Side-chain changes in a minibinder against a LexA DNA binding domain-containing protein

The binder covers a patch of helices, loops and two short strands on a LexA DNA binding domain-containing protein from Eubacteriales. The binder has 92 residues and meets this surface with its own strands, nearby loops and one helix. All structures and binding effects here are computed, not measured.

Target sequence: MQKHPPRNHEKRIQIMEYMLNFATEQGRQPSVREIGIAAGLQSTSTTAGYLKRMVNEGLLAKSEKAKRSYFVTGYAAEMLRGKAS

Starting binder: GPRYTFSSSSGTAPGETARLTLTRDDGTETSFEFDPDDGRSLERLAKRLKEALPDAKEVFVTAAYPKDAPIRRLIVYIANDDDDATPIVIVN

Co-folded model of the target and the binder:
């Protein structure tokens, strides 16, 4: 498919909102696989690539202590609240 | 010890800030003022919480703003070695 990606934020927003909702509803962190399925991504490798880029962008932080844990940053939470502004 | 309670409140004046109170088993309290709508304030809160929780290896703070709920969710993650960080969800 020869299509420019949406304005670079739609998939990222979908992932971050999923992660936040998952935390409030499930009381644990979602796995990379669960994130990938929820975001409609083709593979765990593709999903990991998204998450790594989001860390580099300051949207996520990766724990060095907790297993398989990515966290939506406070910066990203502010962006999600007021992204239309 | 490892047992503690969080509570949060919001001010109602212009320039409103919130307060997070950490209460320990012995009744000792530590309070932190923060702006729940400012991402840098949430990041500073995480650093202050880590300083107040010497057994925690990492602390992350974020917030969720549910579209259909009137109350913000403050989410605190406390990570220890070899454990998954369990989210602590705080409702105002």
């Amino acid at each position: 498919m020869q299509k420019h990606p949406p304005r670079n934020h739609e998939k990222r927003i979908q992932i971050m909102e999923y992660m936040l909702n998952f935390a409030t509803e499930q009381g644990r962190q979602p796995s990379v696989r669960e994130i990938g399925i929820a975001a409609g991504l083709q593979s765990t490798s593709t999903t990991a690539g998204y998450l790594k880029r989001m860390v580099n962008e300051g949207l996520l932080a990766k724990s060095e202590k907790a297993k398989r844990s990515y966290f939506v940053t406070g910066y990203a939470a502010e962006m999600l609240r007021g992204k239309a502004s | 010890g490892p047992r503690y309670t969080f509570s949060s409140s919001s001010g109602t004046a212009p320039g409103e800030t919130a307060r997070l109170t950490l209460t320990r088993d012995d009744g000792t309290e530590t309070s932190f003022e923060f702006d729940p709508d400012d991402g840098r304030s949430l990041e500073r809160l995480a650093k202050r919480l880590k300083e107040a929780l010497p057994d925690a290896k990492e602390v992350f703070v974020t917030a969720a703003y549910p579209k259909d709920a009137p109350i913000r969710r403050l989410i605190v993650y406390i990570a220890n070695d070899d454990d998954d960080a369990t989210p602590i969800v705080i409702v105002n």

Each mutant is built on the running best, initially the starting binder, and compared with it. Every change is to the binder.

Per the model, D38P probably impairs recognition of the target. The binder's loop residue Asp38 sits near the like charge of target Glu78. Proline removes that repulsion, but binder Asp37 no longer rests against target Arg81, and binder Glu58 loses hold of target Lys65. The rigid ring may distort the loop.

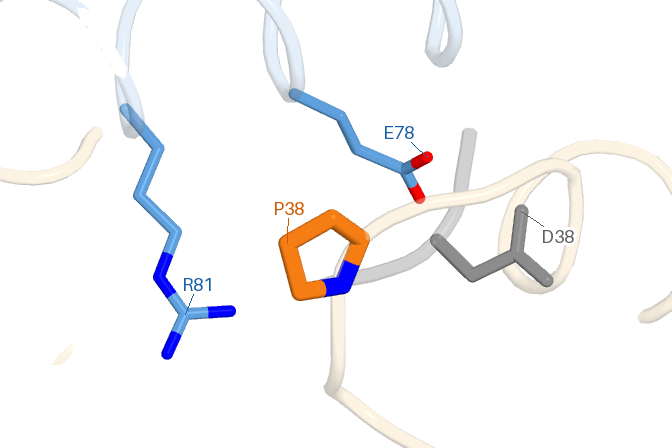
D38P near target Glu78 and Arg81, with the old side chain gray, the new one orange and target residues blue. The close-ups each come from a single predicted structure, whose polar contacts are dashed; the description keeps to bonds found in a majority of the models.

Re: D81E with D84V, this mutant is predicted to bind about as tightly as the running best. The binder's loop loses its salt bridge to target Lys65, while its new strand residue Val84 settles against target Ala66 and Phe71. Loss and gain may cancel, and neither change is kept.

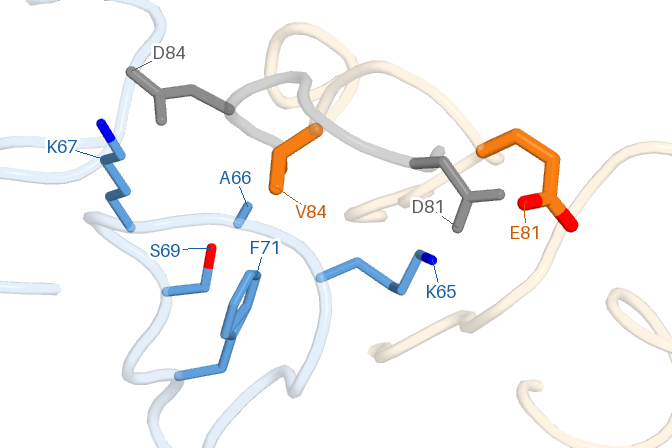
D84V and D81E with target Lys65, Ala66, Lys67 and Phe71.

Per the run, E58D, F60T and Y77E together appear to compromise predicted binding severely, leaving no reliable placement on the target. The binder's strand residues Phe60 and Tyr77 both lie against target Phe71 in the running best. Removing both rings plausibly strips away its hydrophobic cover, though no change is isolated here.

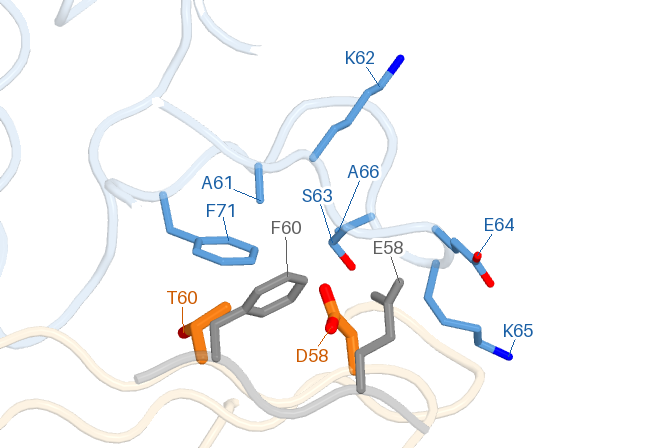
E58D and F60T with target Ala61, Ser63, Lys65 and Phe71.

Per the model, I75L, Y77A and N80D probably impair recognition greatly. All lie on one binder strand. Leu75 only grazes target Thr24, where isoleucine fits closely, and Ala77 still meets target Phe71 but cannot reach target Gln29. Thinner packing is a likely cause, though the blame cannot be divided.

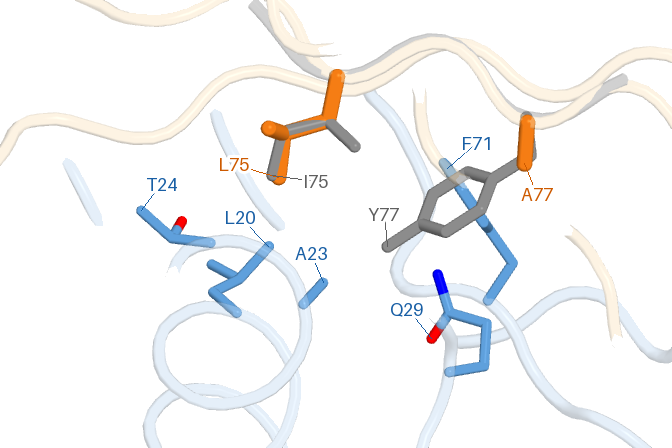
Y77A and I75L with target Ala23, Thr24, Gln29 and Phe71.

Re: D38Y, E43K and E58R, the mutant is expected to bind far more loosely, and its position is uncertain. Binder Glu58 normally hydrogen-bonds to target Ser63 and the backbone of target Glu64 and Lys65. Arginine cannot accept those bonds and brings positive charge toward the lysine, but the other changes may also contribute.

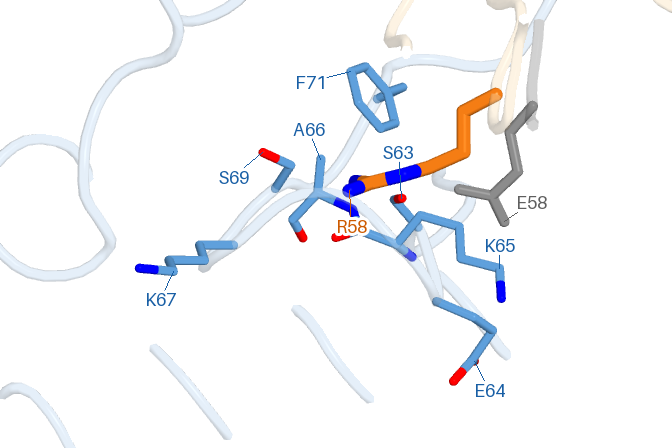
E58R, laid onto the earlier design's pose, with target Ser63, Glu64 and Lys65.

Per the run, E58D alone appears neutral for predicted binding and is not kept. The shorter acid retains the hydrogen bond to target Ser63 but loses those to the target's loop backbone, which therefore seem dispensable. This also points to F60T, Y77E or both as the trouble in that earlier mutant.

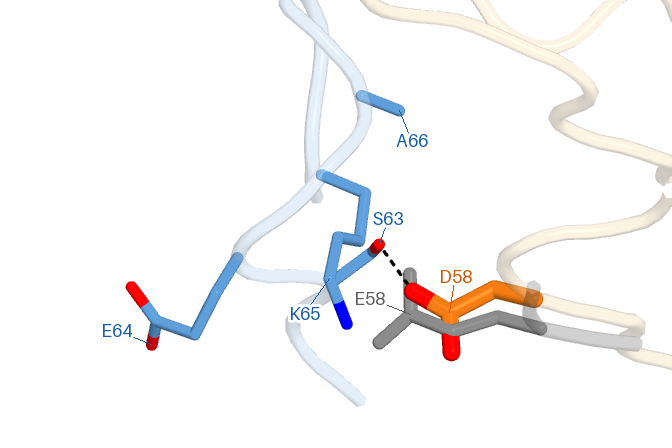
E58D with target Ser63, Glu64 and Lys65.

Per the model, F60Y probably leaves recognition intact. Tyrosine covers target Ala61, Ser63 and Phe71 just as phenylalanine does, suggesting that the ring does the work and the hydroxyl adds little. The running best keeps Phe60.

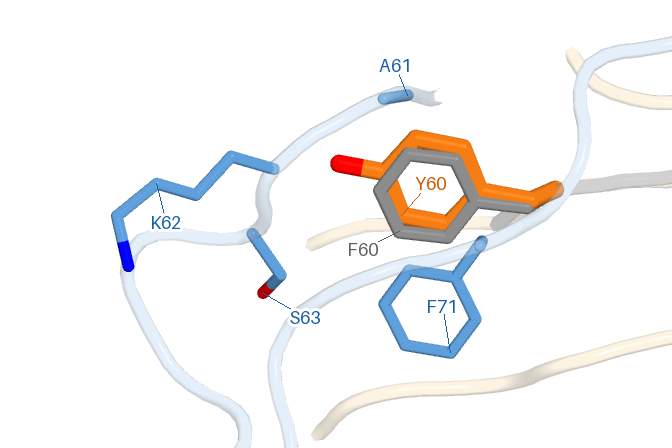
F60Y with target Ala61, Ser63 and Phe71.

Re: E43N, the prediction is looser binding. Glu43, in the binder's helix, only brushes target Thr73, Gly74 and Tyr75, and asparagine makes no lasting contact. Such faint contacts do not explain the drop, although the acid's charge or its greater liking for helices could matter.

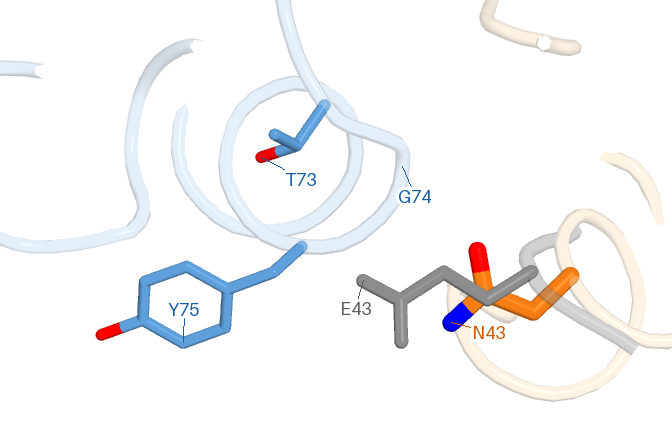
E43N with target Thr73, Gly74 and Tyr75.

Per the run, T62L appears to compromise predicted binding severely, with no trustworthy arrangement of the complex. The binder's strand residue Thr62 hydrogen-bonds to the backbone of target Val72 and Thr73. Leucine has no hydroxyl and is bulkier, so it presumably breaks those bonds and crowds the site.

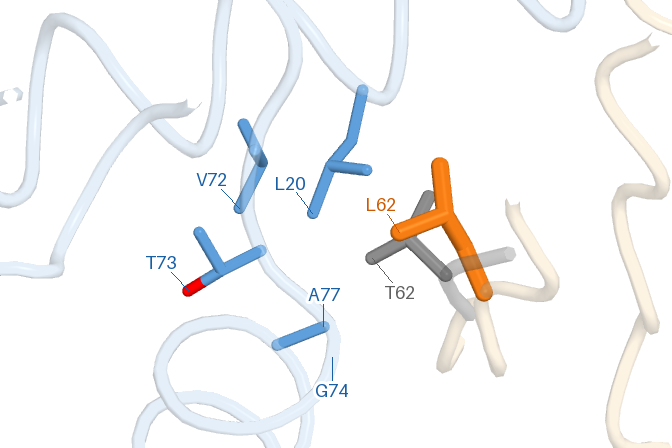
T62L with target Leu20, Val72, Thr73 and Gly74.

Per the model, F60W, T62E and A85N probably impair recognition greatly, and the binder finds no convincing position. The changes enlarge binder Phe60 and Ala85, both beside target Phe71, and again remove the hydroxyl at binder position 62. That last loss could suffice, so this says little about tryptophan.

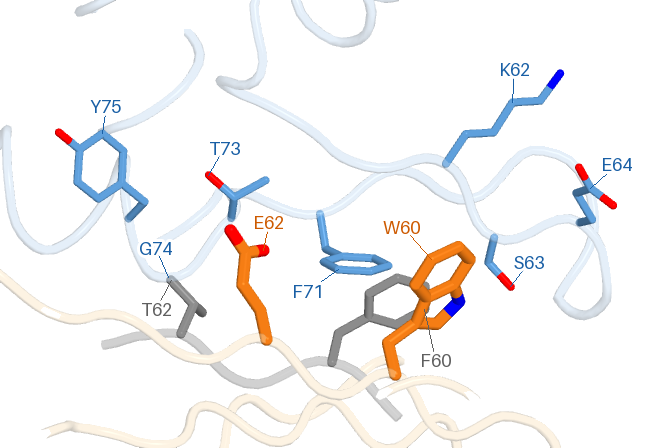
F60W and T62E with target Ser63, Phe71, Thr73 and Gly74.

Re: K57E with A64Q, the mutant is predicted to bind more tightly and becomes the running best. On the binder's strand, Ala64 hardly reaches target Leu20, whereas Gln64 lies against it and hydrogen-bonds to target Asn21. Binder Glu57 still touches target Lys65, now with the opposite charge, and binder Tyr65 gains contact with target Ala77. Either change could account for the gain.

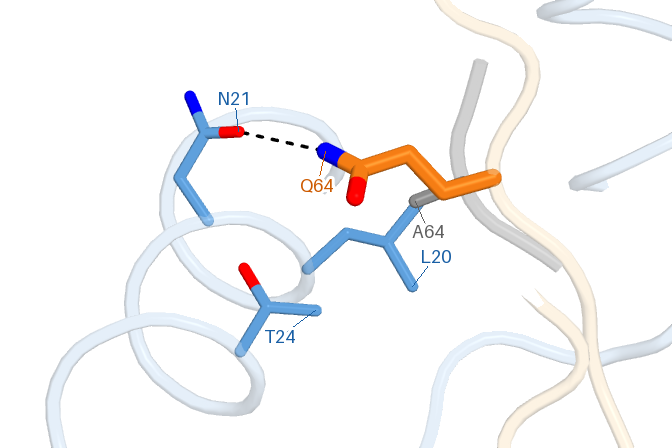
A64Q with target Leu20, Asn21 and Thr24.

Per the run, A63R appears to compromise predicted binding severely, leaving the complex poorly defined. The binder's strand residue Ala63 lies just within reach of target Leu20 and Ala77. A long, charged side chain probably has no room there.

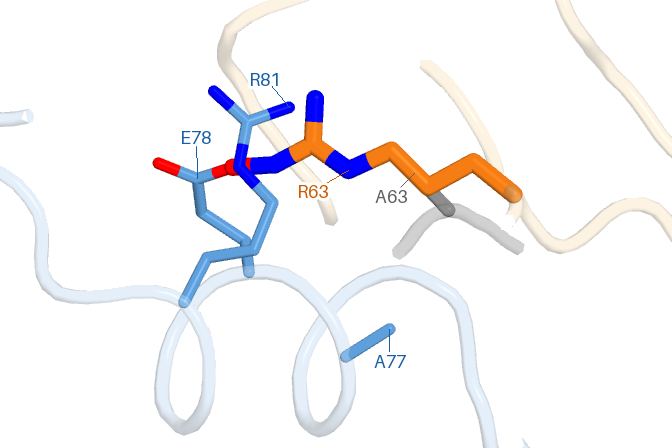
A63R with target Ala77, Glu78 and Arg81.

Per the model, E57Y, A63V and R73H probably impair recognition greatly. Binder Tyr57 loses touch with target Lys65, and binder Tyr65 with target Ala77. Binder Val63 gains nothing over alanine, while binder His73 still meets target Thr24. Losing the acid or crowding position 63 might be responsible, but the contacts do not settle it.

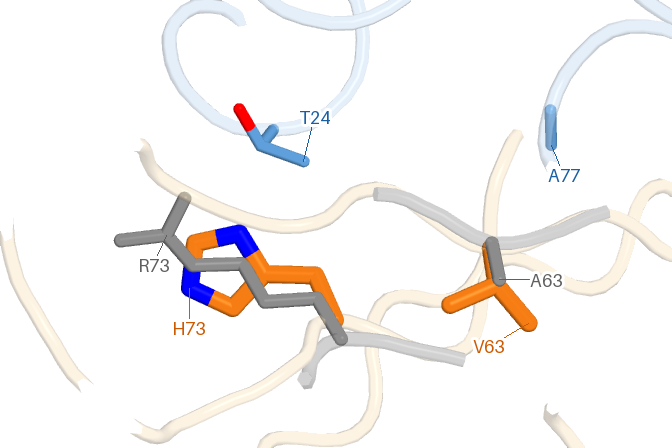
A63V and R73H with target Thr24 and Ala77.

Re: G39S, K67Y and I75H, the mutant is expected to bind far more loosely, with no dependable placement. In the running best, binder Gly39 bonds through its backbone to target Glu78, binder Lys67 touches target Ala84, and binder Ile75 rests on target Thr24. A side chain at the helical glycine or a polar ring replacing isoleucine could each spoil a close fit.

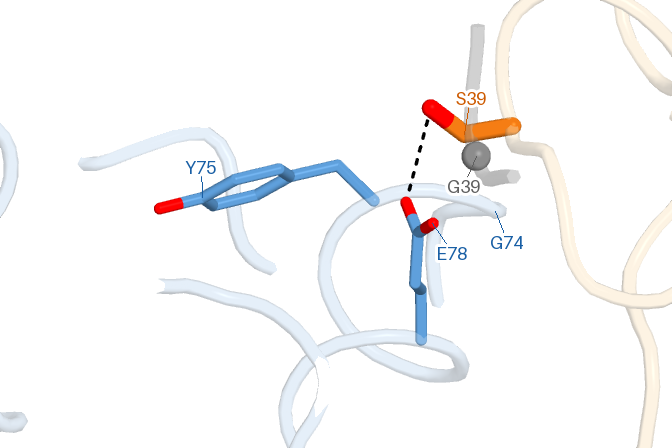
G39S with target Gly74, Tyr75 and Glu78.

Per the run, A79D with V89Q appears to compromise predicted binding severely. The binder's new strand residue Asp79 hydrogen-bonds to target Ser63, but binder Phe60 loses contact with that serine and binder Ala85 with target Phe71. Binder Gln89 also gives up valine's contact with target Thr24. The new bond may come at the expense of the surrounding fit.

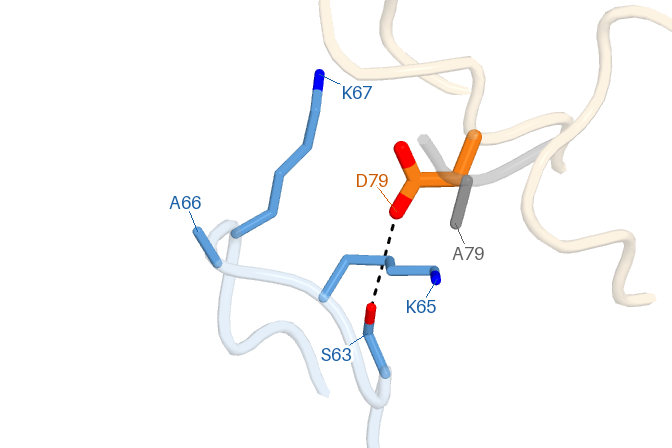
A79D with target Ser63, Lys65 and Ala66.

Per the model, P87A probably enhances recognition, and this mutant becomes the running best. Pro87, on a binder strand, touches target Ala23, Gly27 and Arg28, and alanine gives up these contacts. Elsewhere, however, binder Glu57 forms a salt bridge with target Lys65, binder Ile75 reaches target Ala23, and binder Asn80 makes a backbone hydrogen bond with target Ala66. Some other contacts fade, but proline suits strands poorly, and removing it may let the sheet settle better.

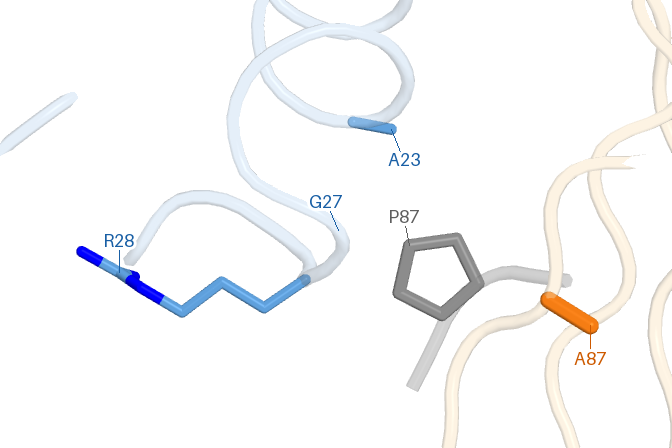
P87A with target Ala23, Gly27 and Arg28.

Re: E58D, Y77N and N80D, the prediction is much looser binding. Binder Asn77 hydrogen-bonds to target Gln29 and still touches target Phe71, but binder Asp80 lacks the backbone bond to target Ala66, and binder Asp58 only skims target Ser63. Since E58D alone is neutral on the starting binder, suspicion falls mainly on the lost ring or on N80D.

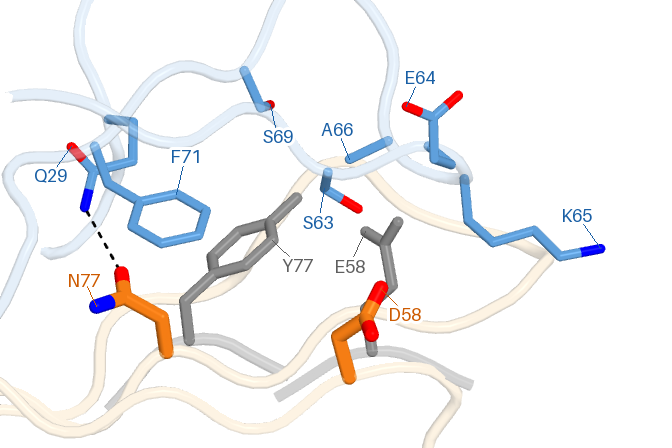
Y77N and E58D with target Gln29, Ser63 and Phe71.

Per the run, T62M, R73S and D84T appear to compromise predicted binding severely, and no credible complex emerges. Binder Arg73 otherwise lies against target Thr24, and binder Asp84 now pairs with target Lys67. Both side chains go, along with the hydroxyl at binder position 62, where methionine may be as awkward as leucine.

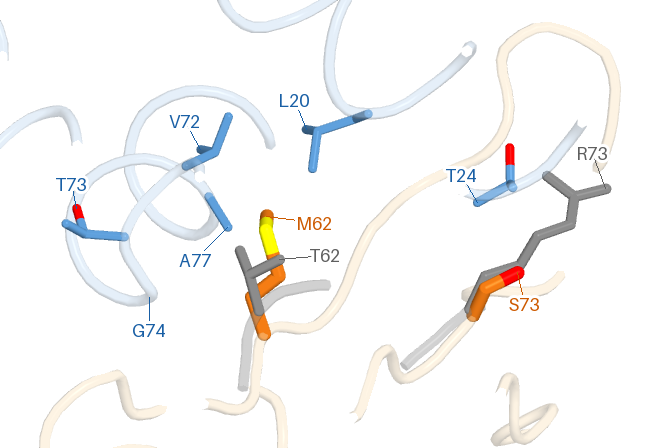
T62M and R73S, laid onto the earlier design's pose, with target Thr24, Val72 and Thr73.

Per the model, S8A, E58D and T62S probably enhance recognition, making this mutant the running best. Binder Ser62 keeps the bonds to the backbone of target Val72 and Thr73 and also touches target Phe71. Binder Asp58 holds target Ser63, while binder position 8 stays off the interface. Binder Phe60 and Tyr77 extend to target Lys62 and Ser69 respectively, though binder Gln64 leaves target Leu20. A smaller residue that keeps the hydroxyl may allow a closer fit, but no change is isolated.

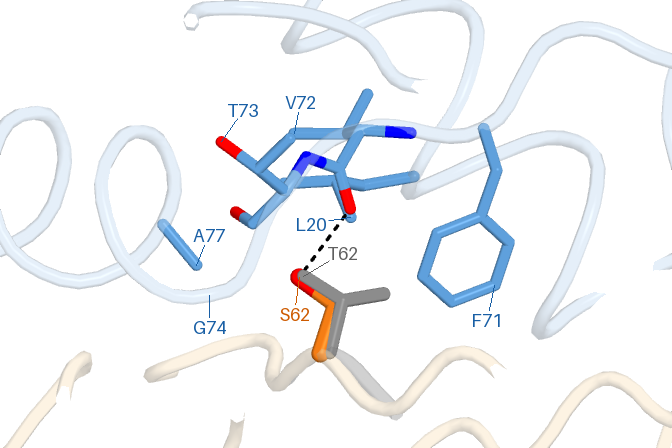
T62S with target Phe71, Val72 and Thr73.

That mutant is the overall best, carrying S8A, K57E, E58D, T62S, A64Q and P87A. It is predicted to bind far better than the starting binder, with a confidently modelled interface.

Final binder: GPRYTFSASSGTAPGETARLTLTRDDGTETSFEFDPDDGRSLERLAKRLKEALPDAEDVFVSAQYPKDAPIRRLIVYIANDDDDATAIVIVN

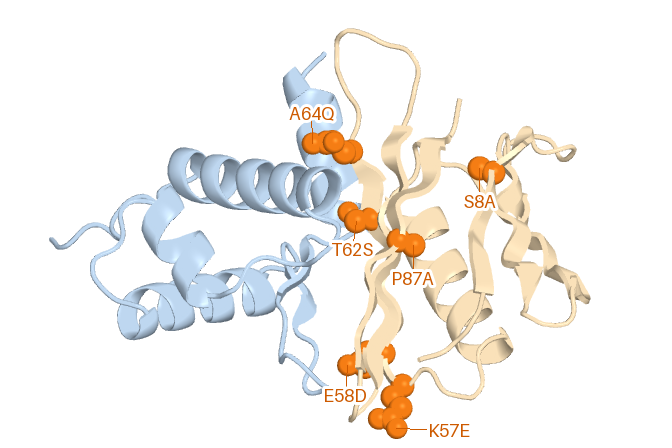
The final complex, with the target pale blue, the binder pale orange and side chains that differ from the start as orange spheres.

The predictions favor a small hydroxyl side chain at binder position 62, bonded to the backbone of target Val72 and Thr73, and aromatic rings at binder positions 60 and 77 around target Phe71. Near the target's Ser63, Lys65 and Lys67, they favor acids at binder positions 57, 58 and 84, with either length tolerated at 58. Along the target's helices, the best design places Gln64 by target Asn21 and Thr24, Ile75 against target Ala23 and Thr24, Gly39 by target Glu78, and Asp37 against target Arg81.

The predictions also favor keeping binder Ala63 small and retaining binder Glu43. They argue against proline at binder positions 38 and 87, larger side chains without a hydroxyl at 62, and trading the aromatic rings for small or polar residues, though that last warning rests on combined changes.